# Binder design notes: phage tail assembly protein

The target is a phage tail assembly protein from Pseudomonadota; the sequence used may be only one domain of it.

Target sequence: MSTVPLSKPITAHGEETAELNFREPTTEDVMQIGVPQLLIPSADGESVGVEVRTKVVGQYIARLAAIPMSSVKQLSIKDFNACTGVVMGFFNGGAE

The site combines three kinds of surface. Target strands supply a mostly greasy face (Leu39, Val48, Val50, Val52, with polar Gln37). Helical residues add Thr27, Val30, Phe90, Phe91 and Asn92. Loops bring acidic Asp44 and Glu46, along with Ser47 and the glycines Gly93 and Gly94.

The binder is a 63-residue, three-helix minibinder. Helix 1 faces the Glu46–Val48 stretch, helix 2 crosses Val50 and Asn92, and helix 3 runs from Phe91 past Leu39 to Glu46.

Starting design: SRRRRIARRLRRYLRRHQGSMSPYGVQVFRNFIRMLENGEPLSDAREITLDMLDEAVRAHDNQ

Predicted complex (target, then binder):
């Protein structure tokens, strides 16, 4: 369980929410949502690019923090980016 | 072993291509190389990611 304190509270489940708690994704989550990154050749075709799929990350925030997508859309860009770090860390280890 | 083979493939790919990769992509490769060489157990999400990464590297060579 990873926790992200929010710099700007949101409304989730009819209540003001100032932090999100993330469970780890499961195989079933990945089967239903997909991976939050795209593996593509670079523009010159000489290597593999790794690109974050922000829409898919939003789906993982909703699923793993157990909030509706409407609540995810309330996140400031700063808070969304913090949540992105947690989500991507589950899949690729992040900076840790 | 399978993990050591994958780590060597990722390291060789990184060495050949890091000049044309984004810093984020380089960090992802380095994260997996580290985890594999240290013998870290991988969560389900990281196992899936590793398999997709290795497949993409191998498919790139087969174009």
């Amino acid at each position: 369980m990873s926790t992200v304190p929010l710099s700007k509270p949101i409304t989730a489940h009819g209540e003001e929410t100032a932090e999100l708690n993330f469970r780890e994704p499961t195989t079933e989550d990945v089967m239903q949502i997909g991976v939050p990154q795209l593996l593509i050749p670079s523009a010159d075709g000489e290597s593999v690019g790794v690109e974050v799929r922000t829409k898919v990350v939003g789906q993982y925030i909703a699923r793993l923090a157990a909030i509706p997508m409407s609540s995810v859309k309330q996140l400031s860009i700063k808070d969304f980016n913090a949540c992105t770090g947690v989500v991507m860390g589950f899949f690729n280890g992040g900076a840790e | 072993s399978r993990r050591r083979r994958i780590a060597r493939r990722l390291r060789r790919y990184l060495r050949r291509h890091q000049g044309s990769m984004s810093p984020y992509g380089v960090q992802v490769f380095r994260n997996f190389i580290r985890m594999l060489e240290n013998g870290e157990p991988l969560s389900d999400a990281r196992e899936i990611t590793l398999d997709m990464l290795d497949e993409a590297v191998r498919a790139h060579d087969n174009q």

All structures and rankings here are computed predictions; nothing has been measured. Each round is compared with the baseline, the best-ranked design so far.

## 1. p.Arg46Leu

This change on binder helix 3 ranks far lower than the baseline, which stays. Arg46 hydrogen-bonds to the backbone of target Gly89 and Phe90 and lies against Phe91. With Leu46, the model no longer settles on a reliable placement. Leucine has no polar group to replace those hydrogen bonds, which may be part of the problem.

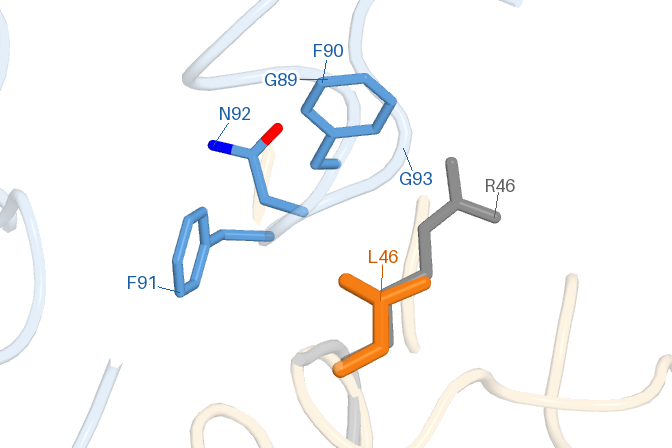
Close-up of p.Arg46Leu laid onto the earlier design's pose, with the old side chain gray, the new one orange and target residues Gly89, Phe90, Phe91, Asn92 and Gly93 blue. Each close-up shows one of several predicted models, with close polar atoms joined by dashes; a bond that most other predictions lack is treated as absent in the text.

## 2. p.Val28Ile

The swap, in the middle of binder helix 2, ranks about level with the baseline, so nothing is carried forward. Val28 sits against target Asn92; Ile28 keeps that contact and also reaches Val50. The larger greasy side chain seems to fit, but the extra contact brings no clear predicted gain here.

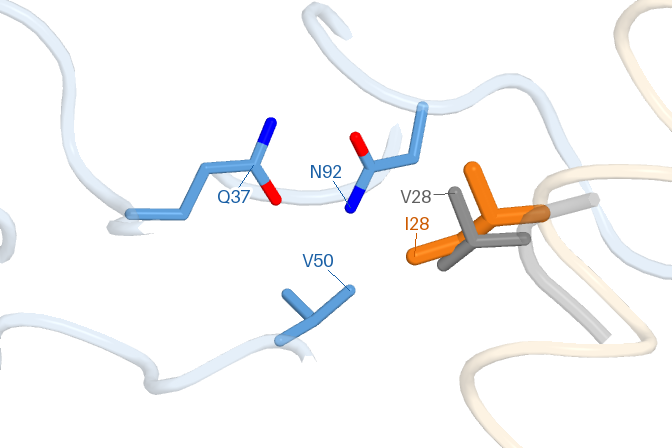
Close-up of p.Val28Ile, with target residues Gln37, Val50 and Asn92.

## 3. p.Tyr13Trp and p.Ala45Glu

Together these two changes rank far lower, and the baseline is kept. Tyr13, on helix 1, packs against target Ser47 and Val48 and hydrogen-bonds to the backbone of Val48. Ala45, on helix 3, rests on Phe91. The modelled pose becomes unreliable with both replaced. Glutamate would put a charge beside an aromatic ring, a likely cost, but the round cannot separate the two effects.

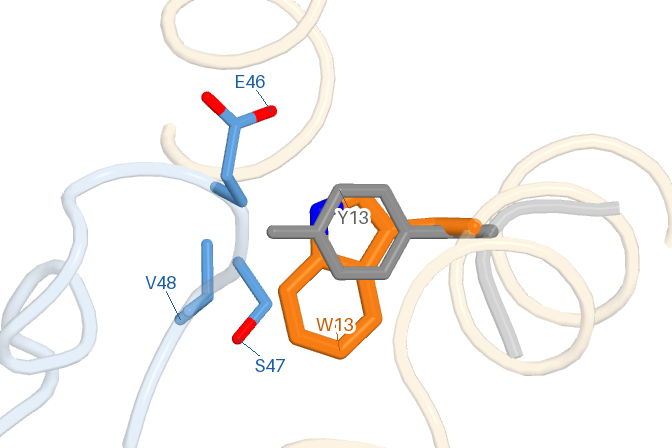
Close-up of p.Tyr13Trp laid onto the earlier design's pose, with target residues Glu46, Ser47 and Val48.

## 4. p.His17Arg

Here the design ranks higher and becomes the new baseline. His17, on helix 1, hydrogen-bonds to the backbone of target Glu46 and touches Ser47. Arg17 keeps the hydrogen bond and adds a salt bridge with Glu46, although Tyr13 loses its packing on Ser47 and Val48 in this model. A positive charge facing an acidic residue plausibly accounts for the gain.

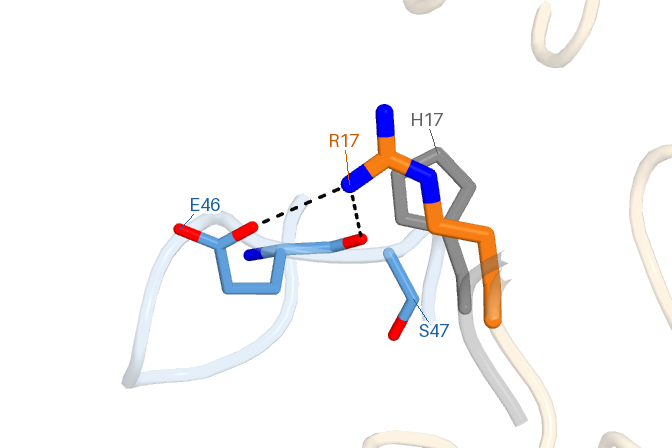
Close-up of p.His17Arg, with target residues Glu46 and Ser47.

## 5. p.Gly25Ala and p.Arg46Gln

The pair ranks higher, and both changes enter the baseline. On helix 2, Ala25 makes only slight contact with target Val48 and Val50, much as Gly25 did with Val50. On helix 3, Gln46 gives up the arginine's hydrogen bonds to Gly89 and Phe90 and its packing on Phe91, and rests on Gly93 instead. Glutamine is still polar, unlike the leucine of round 1, which may help. Neither change was tested alone, so the credit stays shared.

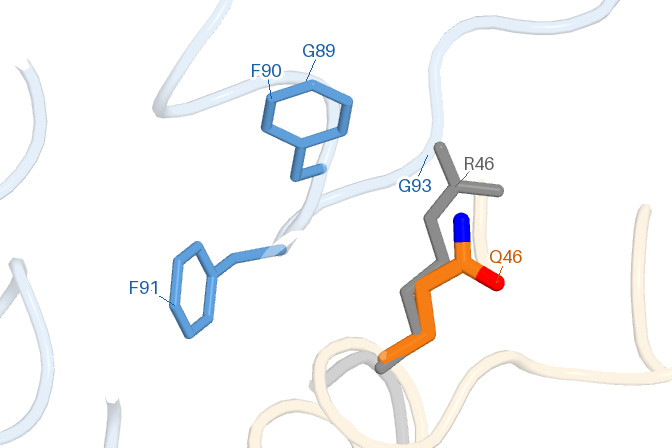
Close-up of p.Arg46Gln, with target residues Gly89, Phe90, Phe91 and Gly93.

## 6. p.Arg17Tyr

Tyrosine at this helix 1 position ranks far lower; the baseline keeps Arg17. The arginine's hydrogen bond and salt bridge with target Glu46 both disappear, and Tyr17 finds no lasting contact of its own. Tyrosine carries no positive charge to pair with Glu46, a probable reason for the drop.

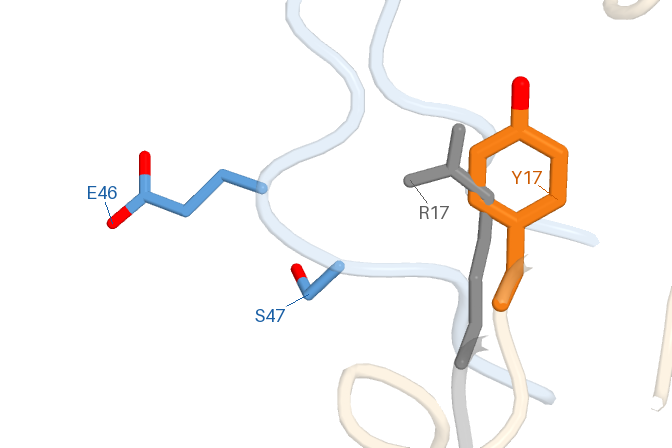
Close-up of p.Arg17Tyr, with target residues Glu46 and Ser47.

## 7. p.Val28Ile, on the updated baseline

The change from round 2 returns, and this time it ranks far higher and becomes the baseline. The local picture is the same: Ile28 touches target Val50 as well as Asn92, where Val28 touched only Asn92. Greater greasy contact with Val50 is a reasonable explanation, but it does not show why the benefit appears only now. The altered background may matter.

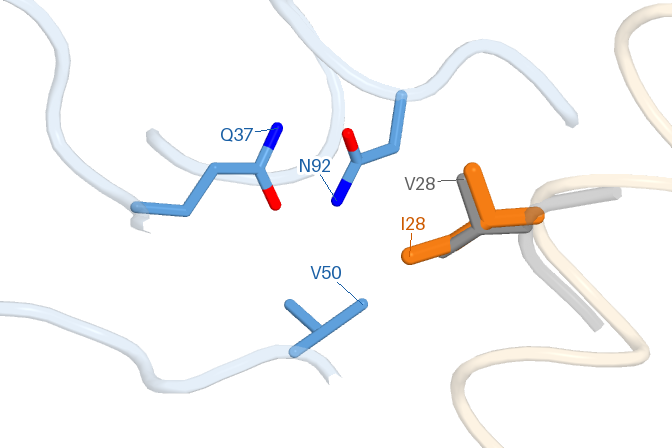
Close-up of p.Val28Ile on the updated baseline, with target residues Gln37, Val50 and Asn92.

## 8. p.Ser20Arg

At the end of helix 1, this change ranks lower and is not kept. Ser20 bonds to target Ser47 through both its backbone and its side chain. Arg20 keeps the backbone bond, forms a salt bridge with Asp44 and lies on Glu46, but the side-chain bond to Ser47 is gone. Losing that bond may outweigh the added charge pairing.

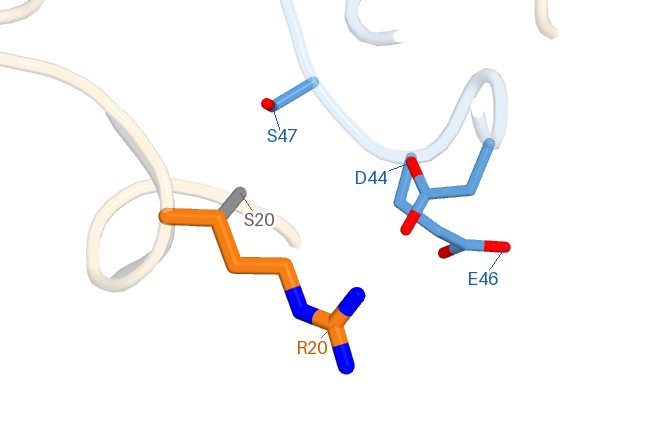
Close-up of p.Ser20Arg, with target residues Asp44, Glu46 and Ser47.

## 9. p.Asn31Met and p.Leu53Glu

This double change ranks far lower, leaving the baseline as it was. Asn31, on helix 2, hydrogen-bonds to the backbone of target Asn92, while Leu53, on helix 3, packs on Leu39. The model finds no dependable pose for the variant. Methionine cannot form the asparagine's side-chain hydrogen bond, and glutamate sets a charge against a greasy residue. Either could hurt; their shares are unknown.

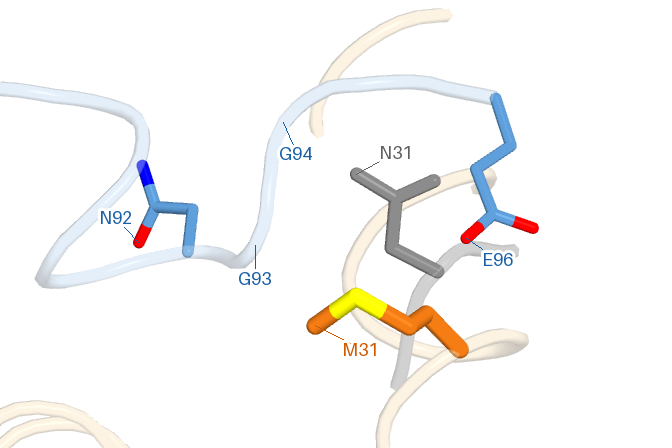
Close-up of p.Asn31Met, with target residues Asn92, Gly93, Gly94 and Glu96.

## 10. p.His60Asn

Near the end of helix 3, asparagine ranks far lower than histidine, and the baseline holds. His60 packs on target Glu46 and Ser47. Asn60 swaps that packing for a hydrogen bond to the backbone of Gly45, and Ser20 loses its side-chain bond to Ser47. The smaller side chain probably covers too little of the loop.

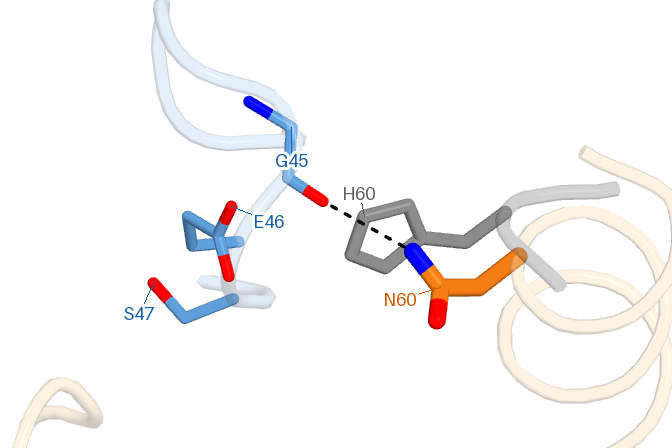
Close-up of p.His60Asn, with target residues Gly45, Glu46 and Ser47.

## 11. p.Ser20Arg and p.Met52Gln

The combination ranks about the same as the baseline, which is retained. Arg20 again loses the side-chain bond to target Ser47, and this time only packs on Glu46, without the salt bridge to Asp44. On helix 3, Met52 packs on Val35 and Leu39; Gln52 keeps Leu39 and gains a hydrogen bond to the backbone of Gln37. Since p.Ser20Arg alone ranks lower, Gln52 may offset some of its cost, but it was not tested by itself.

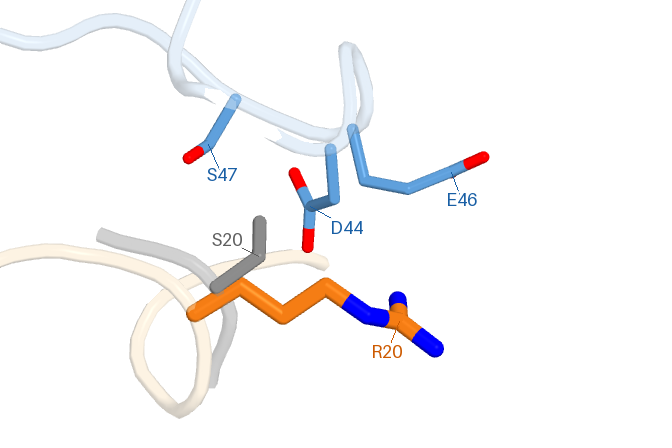
Close-up of p.Ser20Arg in the double change, with target residues Asp44, Glu46 and Ser47.

## 12. p.Met52Gln and p.His60Asn

Combined, these helix 3 changes rank lower, so neither is adopted. Gln52 makes the same contacts with target Gln37 and Leu39 as in round 11. Asn60 bonds to the backbone of Gly45 and packs there, but leaves Glu46 and Ser47. The drop is smaller than for p.His60Asn alone, which again hints that Gln52 is tolerated while the loss of His60 is costly.

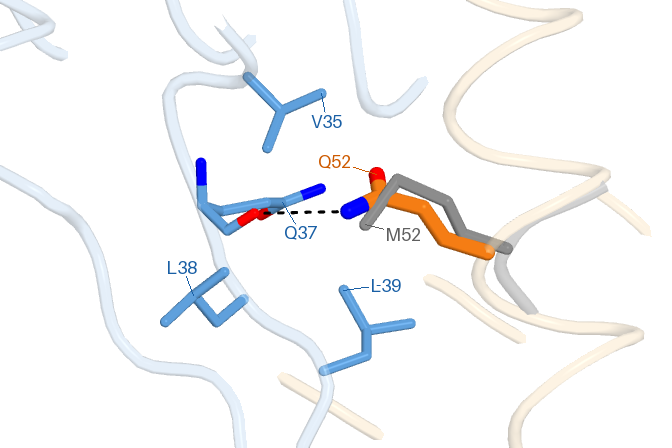
Close-up of p.Met52Gln, with target residues Val35, Gln37, Leu38 and Leu39.

## 13. p.Asp61Phe

Phenylalanine near the end of helix 3 ranks far lower, and the baseline stands. Neither Asp61 nor Phe61 makes a lasting contact with the target. Elsewhere, Tyr13 and His60 lose their packing on Ser47, and Ser20 loses its side-chain bond to it. The contacts do not show how a residue away from the interface causes this.

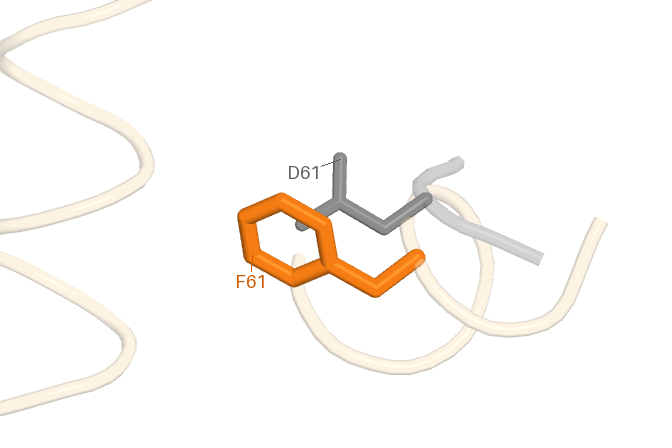
Close-up of p.Asp61Phe, with no target residue close enough to be drawn.

## 14. p.Ser20Met

Methionine at position 20 ranks lower; serine remains in the baseline. Met20 packs on target Glu46 and keeps the backbone bond to Ser47, but cannot make serine's side-chain bond. Arg20 shares that loss, so a small polar side chain may be what suits this spot.

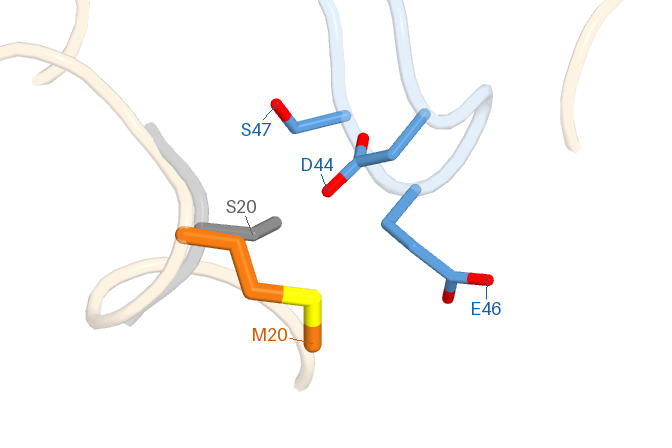
Close-up of p.Ser20Met, with target residues Asp44, Glu46 and Ser47.

## 15. p.Tyr13Val

Replacing this helix 1 tyrosine ranks far lower, with the baseline unchanged. Tyr13 packs on target Ser47 and Val48 and hydrogen-bonds to the backbone of Val48. Val13 only grazes Glu46 and Ser47, and Ser20 loses both its bonds to Ser47. Valine has neither the aromatic ring nor the hydroxyl, a likely reason for the fall.

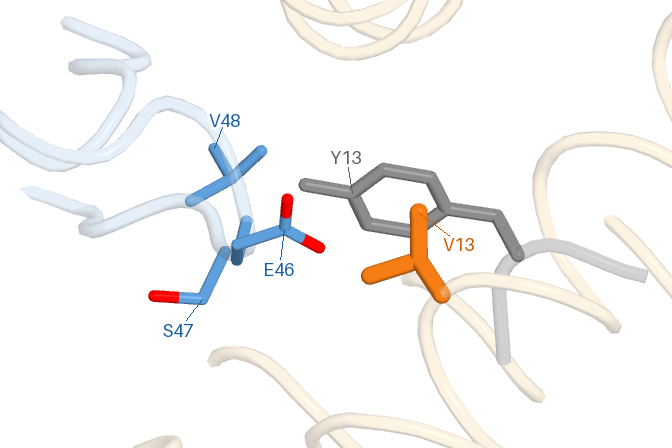
Close-up of p.Tyr13Val, with target residues Glu46, Ser47 and Val48.

## 16. p.Met21Ser

In the loop after helix 1, serine ranks about level with methionine, and the baseline is not replaced. Met21 has only slight contact with target Ser47 and Val48. Ser21 packs on both and hydrogen-bonds to the backbone of Val48, but Tyr13 loses that same bond and its packing on Ser47. The gain and loss may roughly cancel.

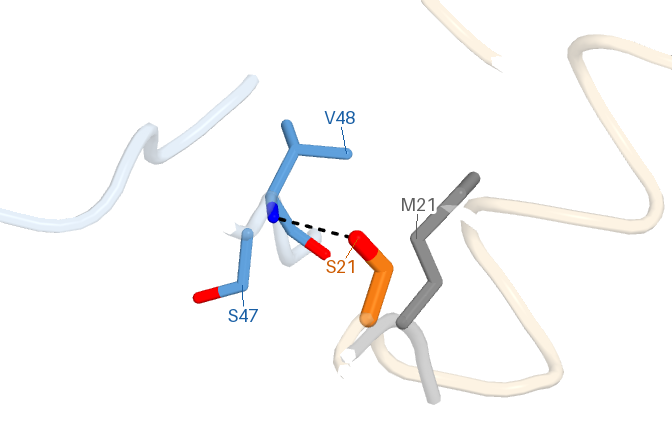
Close-up of p.Met21Ser, with target residues Ser47 and Val48.

## 17. p.Asn31His

Histidine on helix 2 ranks far lower, and the baseline is kept. Asn31 hydrogen-bonds to the backbone of target Asn92. His31 bonds to the backbone of Gly94 instead and packs on Ala95 and Glu96. These new contacts do not appear to make up for the lost bond to Asn92.

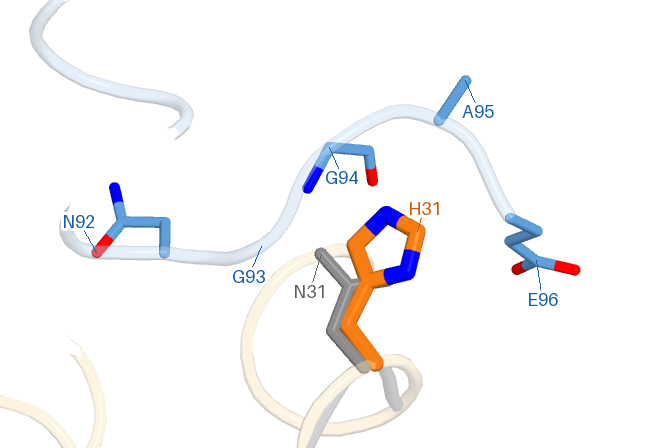
Close-up of p.Asn31His, with target residues Asn92, Gly93, Gly94, Ala95 and Glu96.

## Best design

The best-ranked design is the one from round 7. It carries p.His17Arg, p.Gly25Ala, p.Val28Ile and p.Arg46Gln, and ranks far higher than the start.

Final design: SRRRRIARRLRRYLRRRQGSMSPYAVQIFRNFIRMLENGEPLSDAQEITLDMLDEAVRAHDNQ

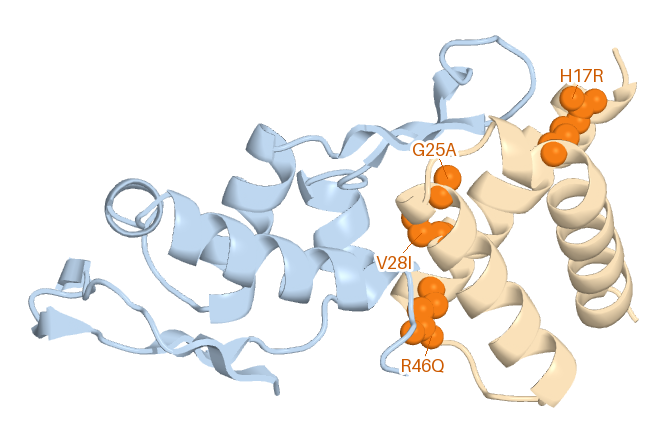
The whole final complex, with the target pale blue, the binder pale orange and the side chains that differ from the start as orange spheres.

## What this target wants from a binder

The predictions favor a binder that grips the Glu46–Val48 stretch with polar and aromatic groups. Position 17 does best with a positive charge facing Glu46, position 13 with tyrosine rather than valine, and position 20 with a small polar residue that bonds to Ser47. Position 60 favors histidine over the smaller asparagine.

Along helix 2, a greasy isoleucine at position 28 suits Val50, though its benefit depends on the background. Asparagine at position 31 is best left to hold the backbone of Asn92.

On helix 3, position 46 appears to want a polar side chain: leucine fares badly, while glutamine does well alongside p.Gly25Ala. Position 52 seems to accept either methionine or glutamine, on evidence from combined changes only.

The predictions also advise against a bulky aromatic at position 61, for reasons the contacts leave open. Glutamate at positions 45 and 53, beside Phe91 and Leu39, is a doubtful choice too, though it was tried only in failing pairs.